# Mutating an antibody against a FlgN family protein

The starting design is an antibody Fv that sits against the helices of a FlgN family protein from Desulfurobacterium thermolithotrophum, mainly through its heavy-chain loops. All structures and binding effects described here are predictions, not measurements.

Target: MDVIKVLENFKSLLIKEKSLLIKGVIDEETTNELSQLEKKKLDILSELSQLDVKALKQYSSLLREIEQLNKEIESLILNNLHFIESILKEIFPERETVYGSDGKNLGEVSIFNRKI

Starting design: VH: QVQLQESGPGLVKPSETLSLTCTVSGGPIILSFYQWGWIRQPPGKGLEWIGSIYSNGRANYNPSLKSRVTISVDTSKNQFSLKMNSMTAADTAVYYCARAELSFLSGDGVSRGYRLDYWGQGTLVTVSS VL: QSALTQPPSVSGAPGQRVAISCTGSSANIGAGYGVHWYQQLPRTAPKLLIYGNSDRASGVPDRFSGSQSGTSASLVITGLQPEDEADYFCQSWDSSSRSYVFGTGTKVTVL

The two are predicted to dock like this:
């Protein structure tokens, strides 16, 4: 009973995260919202890890949707990070890694990430 | 494309603390469906899971090692680390870091589990006086 | 603790079929946690071979197959090749110890 509510909530979070990543807006509000979504996702994963696999058996279709959404989100995150790193390397060719220390500070303009 | 690389000392004295770091490249450590793990293998023997950690700092430990093991994550450096106290000769092993991917499905149905899809090359740690 | 039980060794001639058993309990394989298999060539890190009982990792030839029944799993190698000579480990999750558990390992020898 609570399992389907947890899974539907998880799907809703993934749909929202995907929507934010597709828009590609890079500001503090969006970065904070993505960070909060990641925390909620990890809380749900912790709940799901405690369930008997038999309790999940009847939800294979929903679980497939959830895994597909997560793979799409992973691809979007990787593509966005790769693109930003490529632009920074073209503008600042002597920078070795964007995120050696202060490279995270792309102008106090929140990029995803101080967290890369 | 994701790569993991262990770093740390190859020699540790008895009773001292081992400290290893795993650097992840080719992808961010913050992805939700992964745990980041440490596994060891004594020479000529099998694999033993030490522990693993989510990017938010929640960790699981092998109960037989838990009292002397701490795993931590630094998302800003894209790294995770192992500390193991009170080392003895029995702790001599190759230490691997690895990424563990959560899946709920297999080809024939629901089958929840974590699979270790990327491994570091391993680093030998010898405990010797 | 410990380990899923595997035979210490199996052998076969090139072209033959070998099977490696992985025996667990109701707290791991029997509870429906997926069984994963790793190939470890000499002096190398383990490499994921089979996951979720039967799915092949990318680049793994179809002569490797896996299955699960009850509290046990099996890895089968058909058409055995010299390069298959390695150590093979199964792995699952154990709910009672909240631990990843590995099998004891099986050395495959190609005669």
């Amino acid at each position: 009973m609570d399992v389907i509510k947890v899974l539907e909530n998880f799907k809703s979070l993934l749909i929202k995260e995907k929507s934010l990543l597709i828009k590609g807006v890079i500001d503090e509000e969006t970065t904070n919202e993505l960070s909060q979504l990641e925390k909620k996702k990890l809380d749900i994963l912790s709940e799901l890890s405690q369930l008997d696999v038999k309790a999940l058996k009847q939800y294979s279709s929903l679980l497939r949707e959830i895994e597909q959404l997560n793979k799409e989100i992973e691809s979007l995150i990787l593509n966005n990070l790769h693109f930003i790193e490529s632009i920074l390397k073209e503008i600042f060719p002597e920078r070795e890694t964007v995120y050696g220390s202060d490279g995270k500070n792309l102008g106090e303009v929140s990029i995803f990430n101080r967290k890369i | 494309q994701v790569q993991l690389q262990e770093s740390g000392p190859g020699l540790v004295k008895p009773s001292e603390t081992l400290s290893l770091t795993c650097t992840v490249s080719g992808g961010p450590i913050i992805l939700s469906f992964y745990q980041w793990g440490w596994i060891r293998q004594p020479p000529g023997k099998g694999l033993e899971w030490i522990g693993s950690i989510y990017s938010n700092g929640r960790a699981n430990y092998n109960p037989s090692l838990k009292s002397r093991v701490t795993i931590s994550v630094d998302t800003s450096k894209n790294q995770f680390s192992l500390k193991m106290n009170s080392m003895t000769a029995a702790d001599t092993a190759v230490y691997y870091c690895a990424r563990a991917e959560l899946s709920f499905l297999s080809g024939d149905g629901v089958s929840r589990g974590y699979r270790l899809d990327y491994w570091g090359q391993g680093t030998l740690v010898t405990v010797s006086s | 603790q410990s380990a899923l039980t595997q035979p210490p060794s199996v052998s076969g001639a090139p072209g033959q079929r070998v099977a490696i058993s992985c025996t667990g309990s109701s707290a791991n394989i029997g509870a429906g946690y997926g069984v994963h298999w790793y190939q470890q060539l000499p002096r190398t890190a383990p490499k994921l071979l089979i996951y979720g009982n039967s799915d092949r990792a990318s680049g793994v030839p179809d002569r490797f197959s896996g299955s699960q029944s009850g509290t046990s799993a099996s890895l089968v190698i058909t058409g055995l090749q010299p390069e298959d000579e390695a150590d093979y480990f199964c792995q699952s999750w154990d709910s009672s110890s909240r631990s990843y558990v590995f099998g004891t390992g099986t050395k495959v020898t190609v005669l």

H: and L: mark the antibody's heavy and light chains, each numbered sequentially; unprefixed residues belong to the target. In CDR-H1, H:Phe33 packs against Phe10, Leu45 and Asn70. In CDR-H3, H:Phe104, H:Leu105 and H:Val110 cover the surface around Leu63. Each variant is compared with the template, the best design so far.

## H:Phe104Leu, L:Gly32Val

Problem: What happens with leucine in place of H:Phe104 and valine in place of L:Gly32 (CDR-L1)?

Solution: The variant is predicted to bind worse. H:Leu104 keeps a backbone hydrogen bond to Glu67 but loses the ring's packing against Leu45, Leu48, Leu56, Leu63 and Glu67, and the antibody shifts. L:Val32, like the glycine, only grazes Val53. Leucine may be too small for this largely hydrophobic patch.

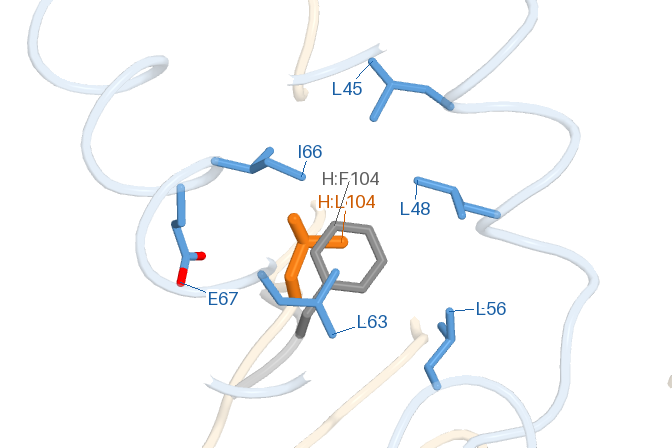
Leucine in place of H:Phe104 near Leu45, Leu48, Leu56 and Leu63, with the old side chain gray, the new orange and target residues blue. Throughout, dashed lines are the polar contacts of just the one model drawn; the description keeps to bonds found in a majority of the models.

## H:Ser111Thr, L:Trp93Arg

Problem: How does threonine in place of H:Ser111 (CDR-H3) fare with arginine in place of L:Trp93 (CDR-L3)?

Solution: The pair is predicted to be helpful and enters the template. Neither original residue holds a steady contact, and their replacements merely brush Val53 and Ser49, respectively. These contacts do not explain the gain.

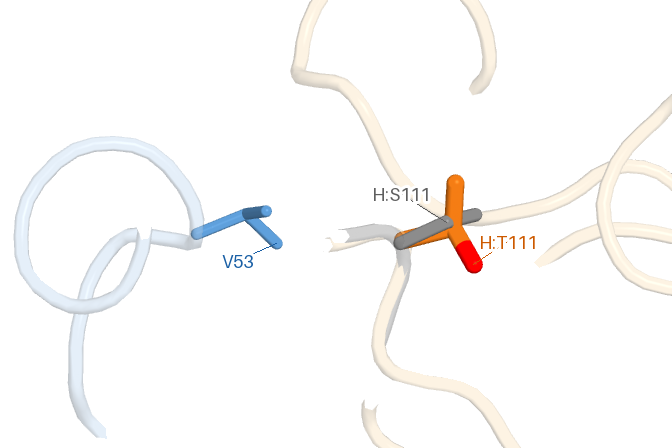
Threonine in place of H:Ser111, beside Val53.

## H:Val110Leu, H:Arg112Leu

Problem: What does leucine in place of both H:Val110 and H:Arg112 do in CDR-H3?

Solution: These mutations are predicted to be harmful together. H:Val110 packs against Leu56, Lys57, Ser60 and Leu63, whereas leucine retains only Ser60, suggesting a poorer fit. H:Leu112 packs against Val53 and Leu56 but cannot make arginine's hydrogen bonds to the target backbone.

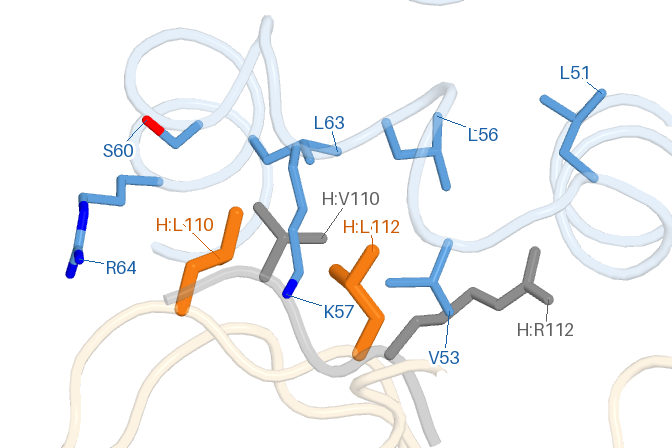
Leucines in place of H:Val110 and H:Arg112, near Val53, Leu56 and Ser60.

## H:Glu101Tyr, L:Tyr33Leu

Problem: What follows from tyrosine in place of H:Glu101 (CDR-H3) and leucine in place of L:Tyr33 (CDR-L1)?

Solution: This variant is predicted to bind far worse. The template's glutamate scarcely reaches Lys71, and tyrosine only skims Glu67, Asn70 and Glu74. L:Leu33 loses the aromatic ring's packing on Val53. Either mutation could be responsible.

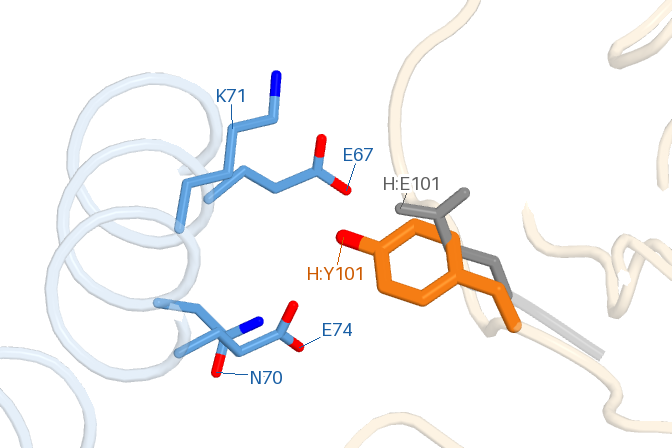
Tyrosine in place of H:Glu101, near Glu67, Asn70 and Glu74.

## H:Tyr54Ser, H:Glu101Arg

Problem: How does the template respond to serine in place of H:Tyr54 (CDR-H2) and arginine in place of H:Glu101?

Solution: The result is predicted to bind better and becomes the template. H:Arg101 forms salt bridges with Glu67 and Glu74 as the antibody shifts, while H:Ser54 gives up packing on Leu42. Matching the two acidic neighbours with a positive charge is the likely benefit, though neither mutation is tested alone.

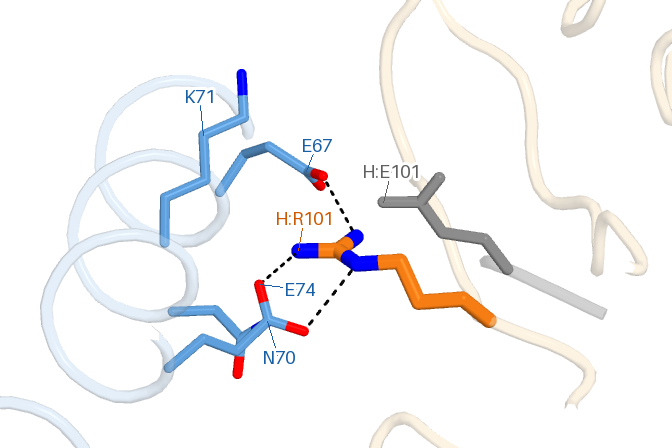
Arginine in place of H:Glu101, near Glu67 and Glu74.

## H:Leu31Arg, H:Ser32Phe

Problem: In CDR-H1, what comes of arginine in place of H:Leu31 and phenylalanine in place of H:Ser32?

Solution: The combination is predicted to be very harmful. H:Arg31 gains salt bridges with Glu17 and Glu38 but approaches the positive Lys41. H:Phe32 reaches beyond serine's neighbours to Phe10 and Leu45, which H:Phe33 loses. The new ring appears to displace a well-seated one.

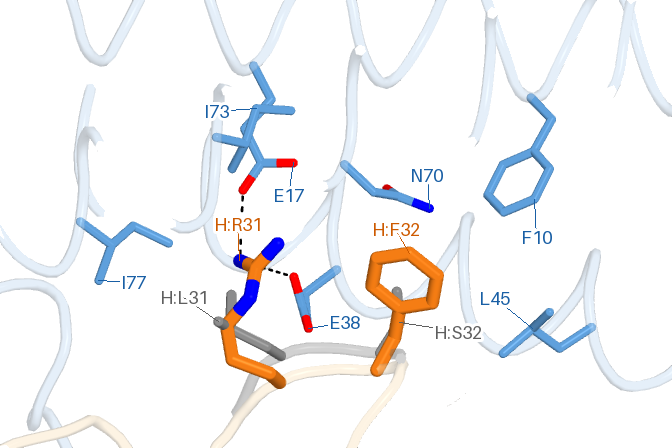
Arginine in place of H:Leu31 and phenylalanine in place of H:Ser32, near Phe10, Glu17, Glu38 and Leu45.

## H:Leu31His, H:Ser103Arg, H:Val110Tyr

Problem: What about histidine in place of H:Leu31, arginine in place of H:Ser103 (CDR-H3) and tyrosine in place of H:Val110?

Solution: Together they are predicted to bind far worse. Histidine loses leucine's packing on Glu38 and Ile77. Where serine brushes Glu67, arginine lies near Lys71, inviting repulsion. Tyrosine hydrogen-bonds to Ser60 but abandons Leu56 and Leu63. All three may contribute.

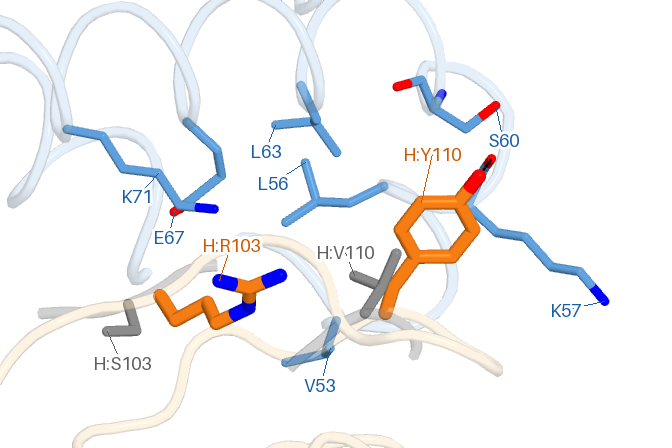
Arginine in place of H:Ser103 and tyrosine in place of H:Val110, near Leu56, Ser60, Leu63 and Lys71.

## H:Arg112Leu, H:Tyr114Phe

Problem: How does CDR-H3 take leucine in place of H:Arg112 and phenylalanine in place of H:Tyr114?

Solution: The mutations are predicted to be harmless, with no clear gain, so the template stays. Leucine adds Leu48, Leu51 and Leu56 to arginine's packing on Ser49 and Val53, and H:Phe114 newly rests on Ser49. The antibody shifts and H:Leu31 leaves Ile77, perhaps offsetting these gains.

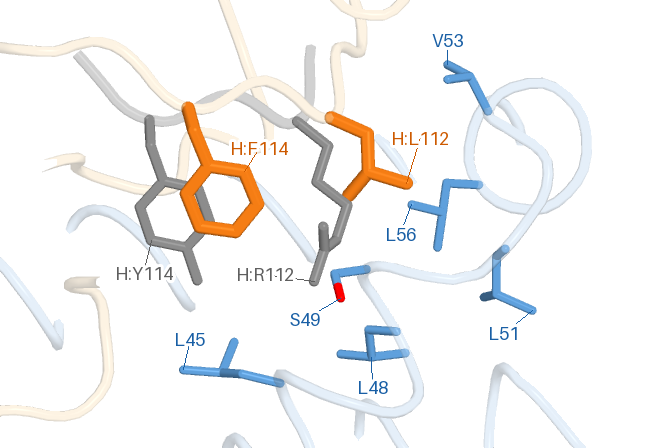
Leucine in place of H:Arg112 and phenylalanine in place of H:Tyr114, near Leu48, Ser49 and Val53.

## H:Gly27Arg, H:Arg101Tyr, H:Leu105Met

Problem: What results from arginine in place of H:Gly27 (CDR-H1), tyrosine in place of H:Arg101 and methionine in place of H:Leu105?

Solution: This trio is predicted to be strongly harmful. Neutral tyrosine forfeits both salt bridges, plausibly the main cost. Methionine extends leucine's packing to Ser60 and Glu67, while H:Arg27, like glycine, hardly meets the target.

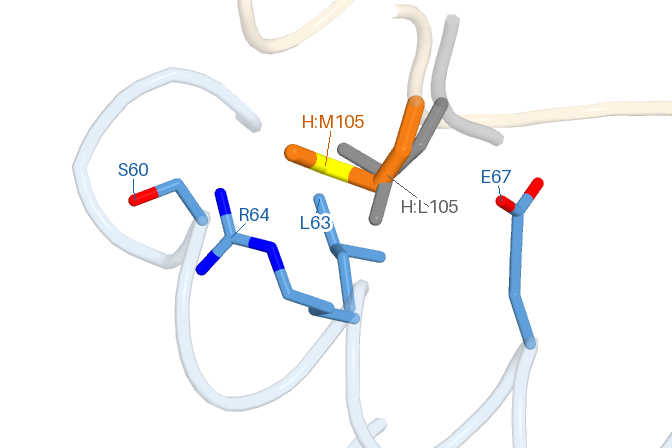
Methionine in place of H:Leu105, near Ser60, Leu63, Arg64 and Glu67.

## H:Arg112Leu, L:Tyr100Arg

Problem: How does leucine in place of H:Arg112 fare alongside arginine in place of L:Tyr100 (CDR-L3)?

Solution: The variant is predicted to bind about as well as the template and is not kept. H:Leu112 gains Leu56 while H:Phe104 loses it, possibly an even trade. Neither residue at L:100 makes steady contact.

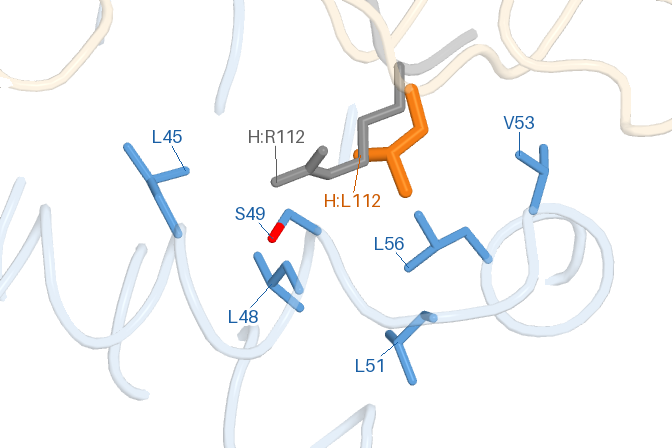
Leucine in place of H:Arg112, near Ser49, Val53 and Leu56.

## H:Pro28Ser, H:Asn56Ser

Problem: What is the effect of serine in place of both H:Pro28 (CDR-H1) and H:Asn56 (CDR-H2)?

Solution: The double mutant is predicted to bind worse. Proline's packing on Ile77 and Ile116 disappears, and H:Ser56 only brushes Leu42, where asparagine packs. Small, polar serines probably cover these hydrophobic residues poorly.

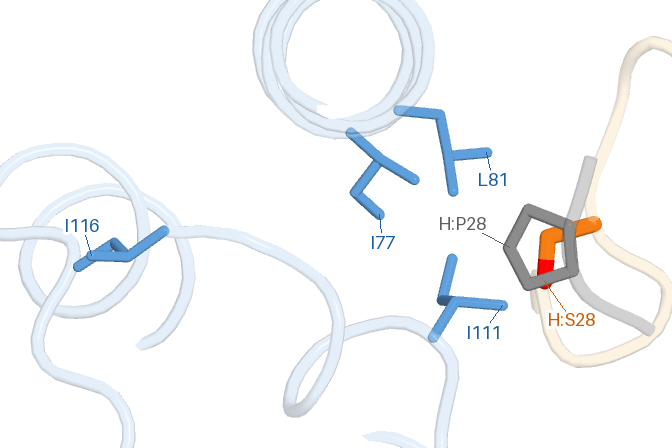
Serine in place of H:Pro28, near Ile77 and Ile116.

## H:Ser32Trp, H:Thr111Phe

Problem: What happens with tryptophan in place of H:Ser32 and phenylalanine in place of H:Thr111?

Solution: Again the variant is predicted to bind worse, this time by a wide margin. Tryptophan takes Phe10 and Leu45 from H:Phe33, as phenylalanine does at this position, and H:Phe104 also loses Leu45. H:Phe111 still only grazes Val53, so crowding at H:32 is the likelier cause.

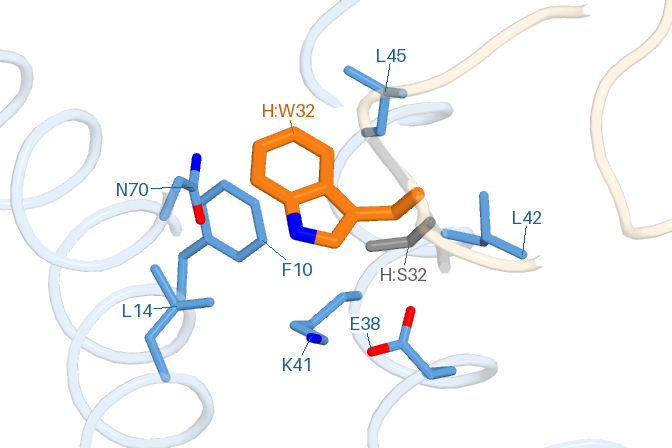
Tryptophan in place of H:Ser32, near Phe10, Leu42 and Leu45.

## H:Ser32Arg, H:Phe33Leu

Problem: How does CDR-H1 fare with arginine in place of H:Ser32 and leucine in place of H:Phe33?

Solution: The pair is predicted to be severely harmful. No reliable binding arrangement emerges, so the new contacts are unknown. A long, positive side chain near Lys41 and the loss of the ring against Phe10 and Leu45 are both possible causes.

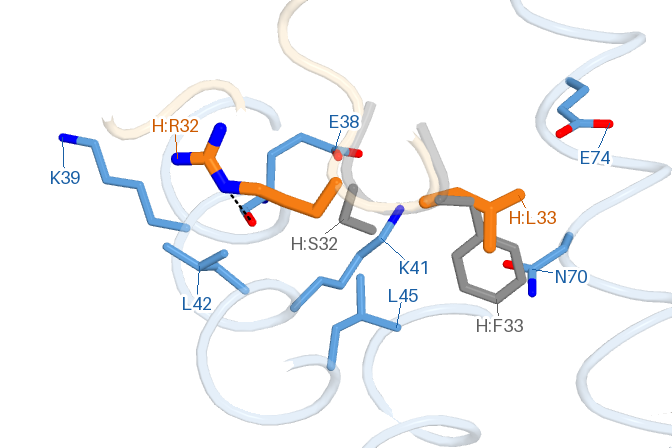
Arginine in place of H:Ser32 and leucine in place of H:Phe33, near Glu38, Lys41 and Leu45.

## H:Tyr34Val, H:Arg112Leu, H:Tyr114Phe

Problem: What does valine in place of H:Tyr34 (CDR-H1) do together with leucine in place of H:Arg112 and phenylalanine in place of H:Tyr114?

Solution: This variant is predicted to bind better and becomes the template. H:Leu112 again adds packing on Leu48 and Leu56, and H:Phe114 on Ser49. That pair alone is neutral, so valine makes the difference in this setting, although it loses tyrosine's hydrogen bond and packing with Glu74. Removing the ring may let the loop resettle: H:Leu31 now packs on Glu74 and H:Pro28 on Leu81.

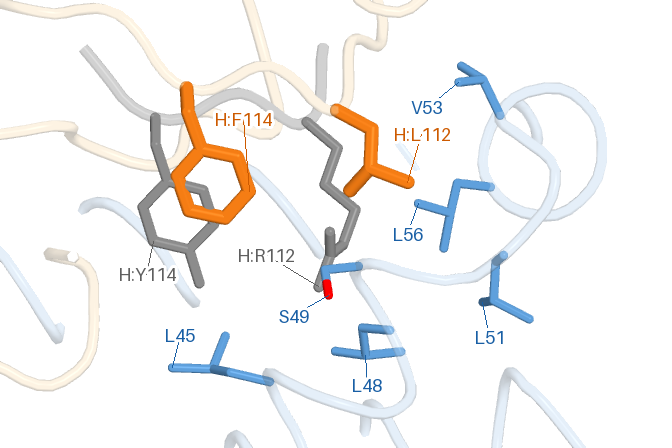
Leucine in place of H:Arg112 and phenylalanine in place of H:Tyr114, near Leu48, Ser49, Val53 and Leu56.

## The resulting design

That last variant is the best overall and is predicted to bind far better than the start, with a confidently modelled interface. It carries H:Val34, H:Ser54, H:Arg101, H:Thr111, H:Leu112, H:Phe114 and L:Arg93.

Final design: VH: QVQLQESGPGLVKPSETLSLTCTVSGGPIILSFVQWGWIRQPPGKGLEWIGSISSNGRANYNPSLKSRVTISVDTSKNQFSLKMNSMTAADTAVYYCARARLSFLSGDGVTLGFRLDYWGQGTLVTVSS VL: QSALTQPPSVSGAPGQRVAISCTGSSANIGAGYGVHWYQQLPRTAPKLLIYGNSDRASGVPDRFSGSQSGTSASLVITGLQPEDEADYFCQSRDSSSRSYVFGTGTKVTVL

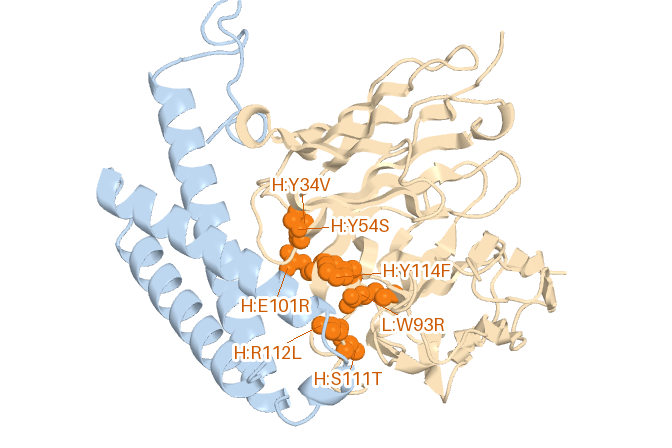
The final complex, with the target pale blue, the antibody pale orange and mutated side chains as orange spheres.

## What this target wants

The predictions favor aromatic rings at H:33, against Phe10 and Leu45, and at H:104, among Leu45, Leu48, Leu56 and Leu63. They also favor compact valine at H:110 and a positive charge at H:101 facing Glu74. H:Pro28, H:Leu31, H:Asn56, H:Leu105 and L:Tyr33 supply the surrounding packing. Near Val53, H:112 accepts arginine or leucine, and with H:Leu112 and H:Phe114 present, valine is preferred to tyrosine at H:34.

Since mutations come in groups, the cautions are inferences: avoid bulk at H:32 and H:110, tyrosine at H:101, and positive charge at H:103 beside Lys71. Extra contacts seem to offer little when they push aside a neighbour that already fits.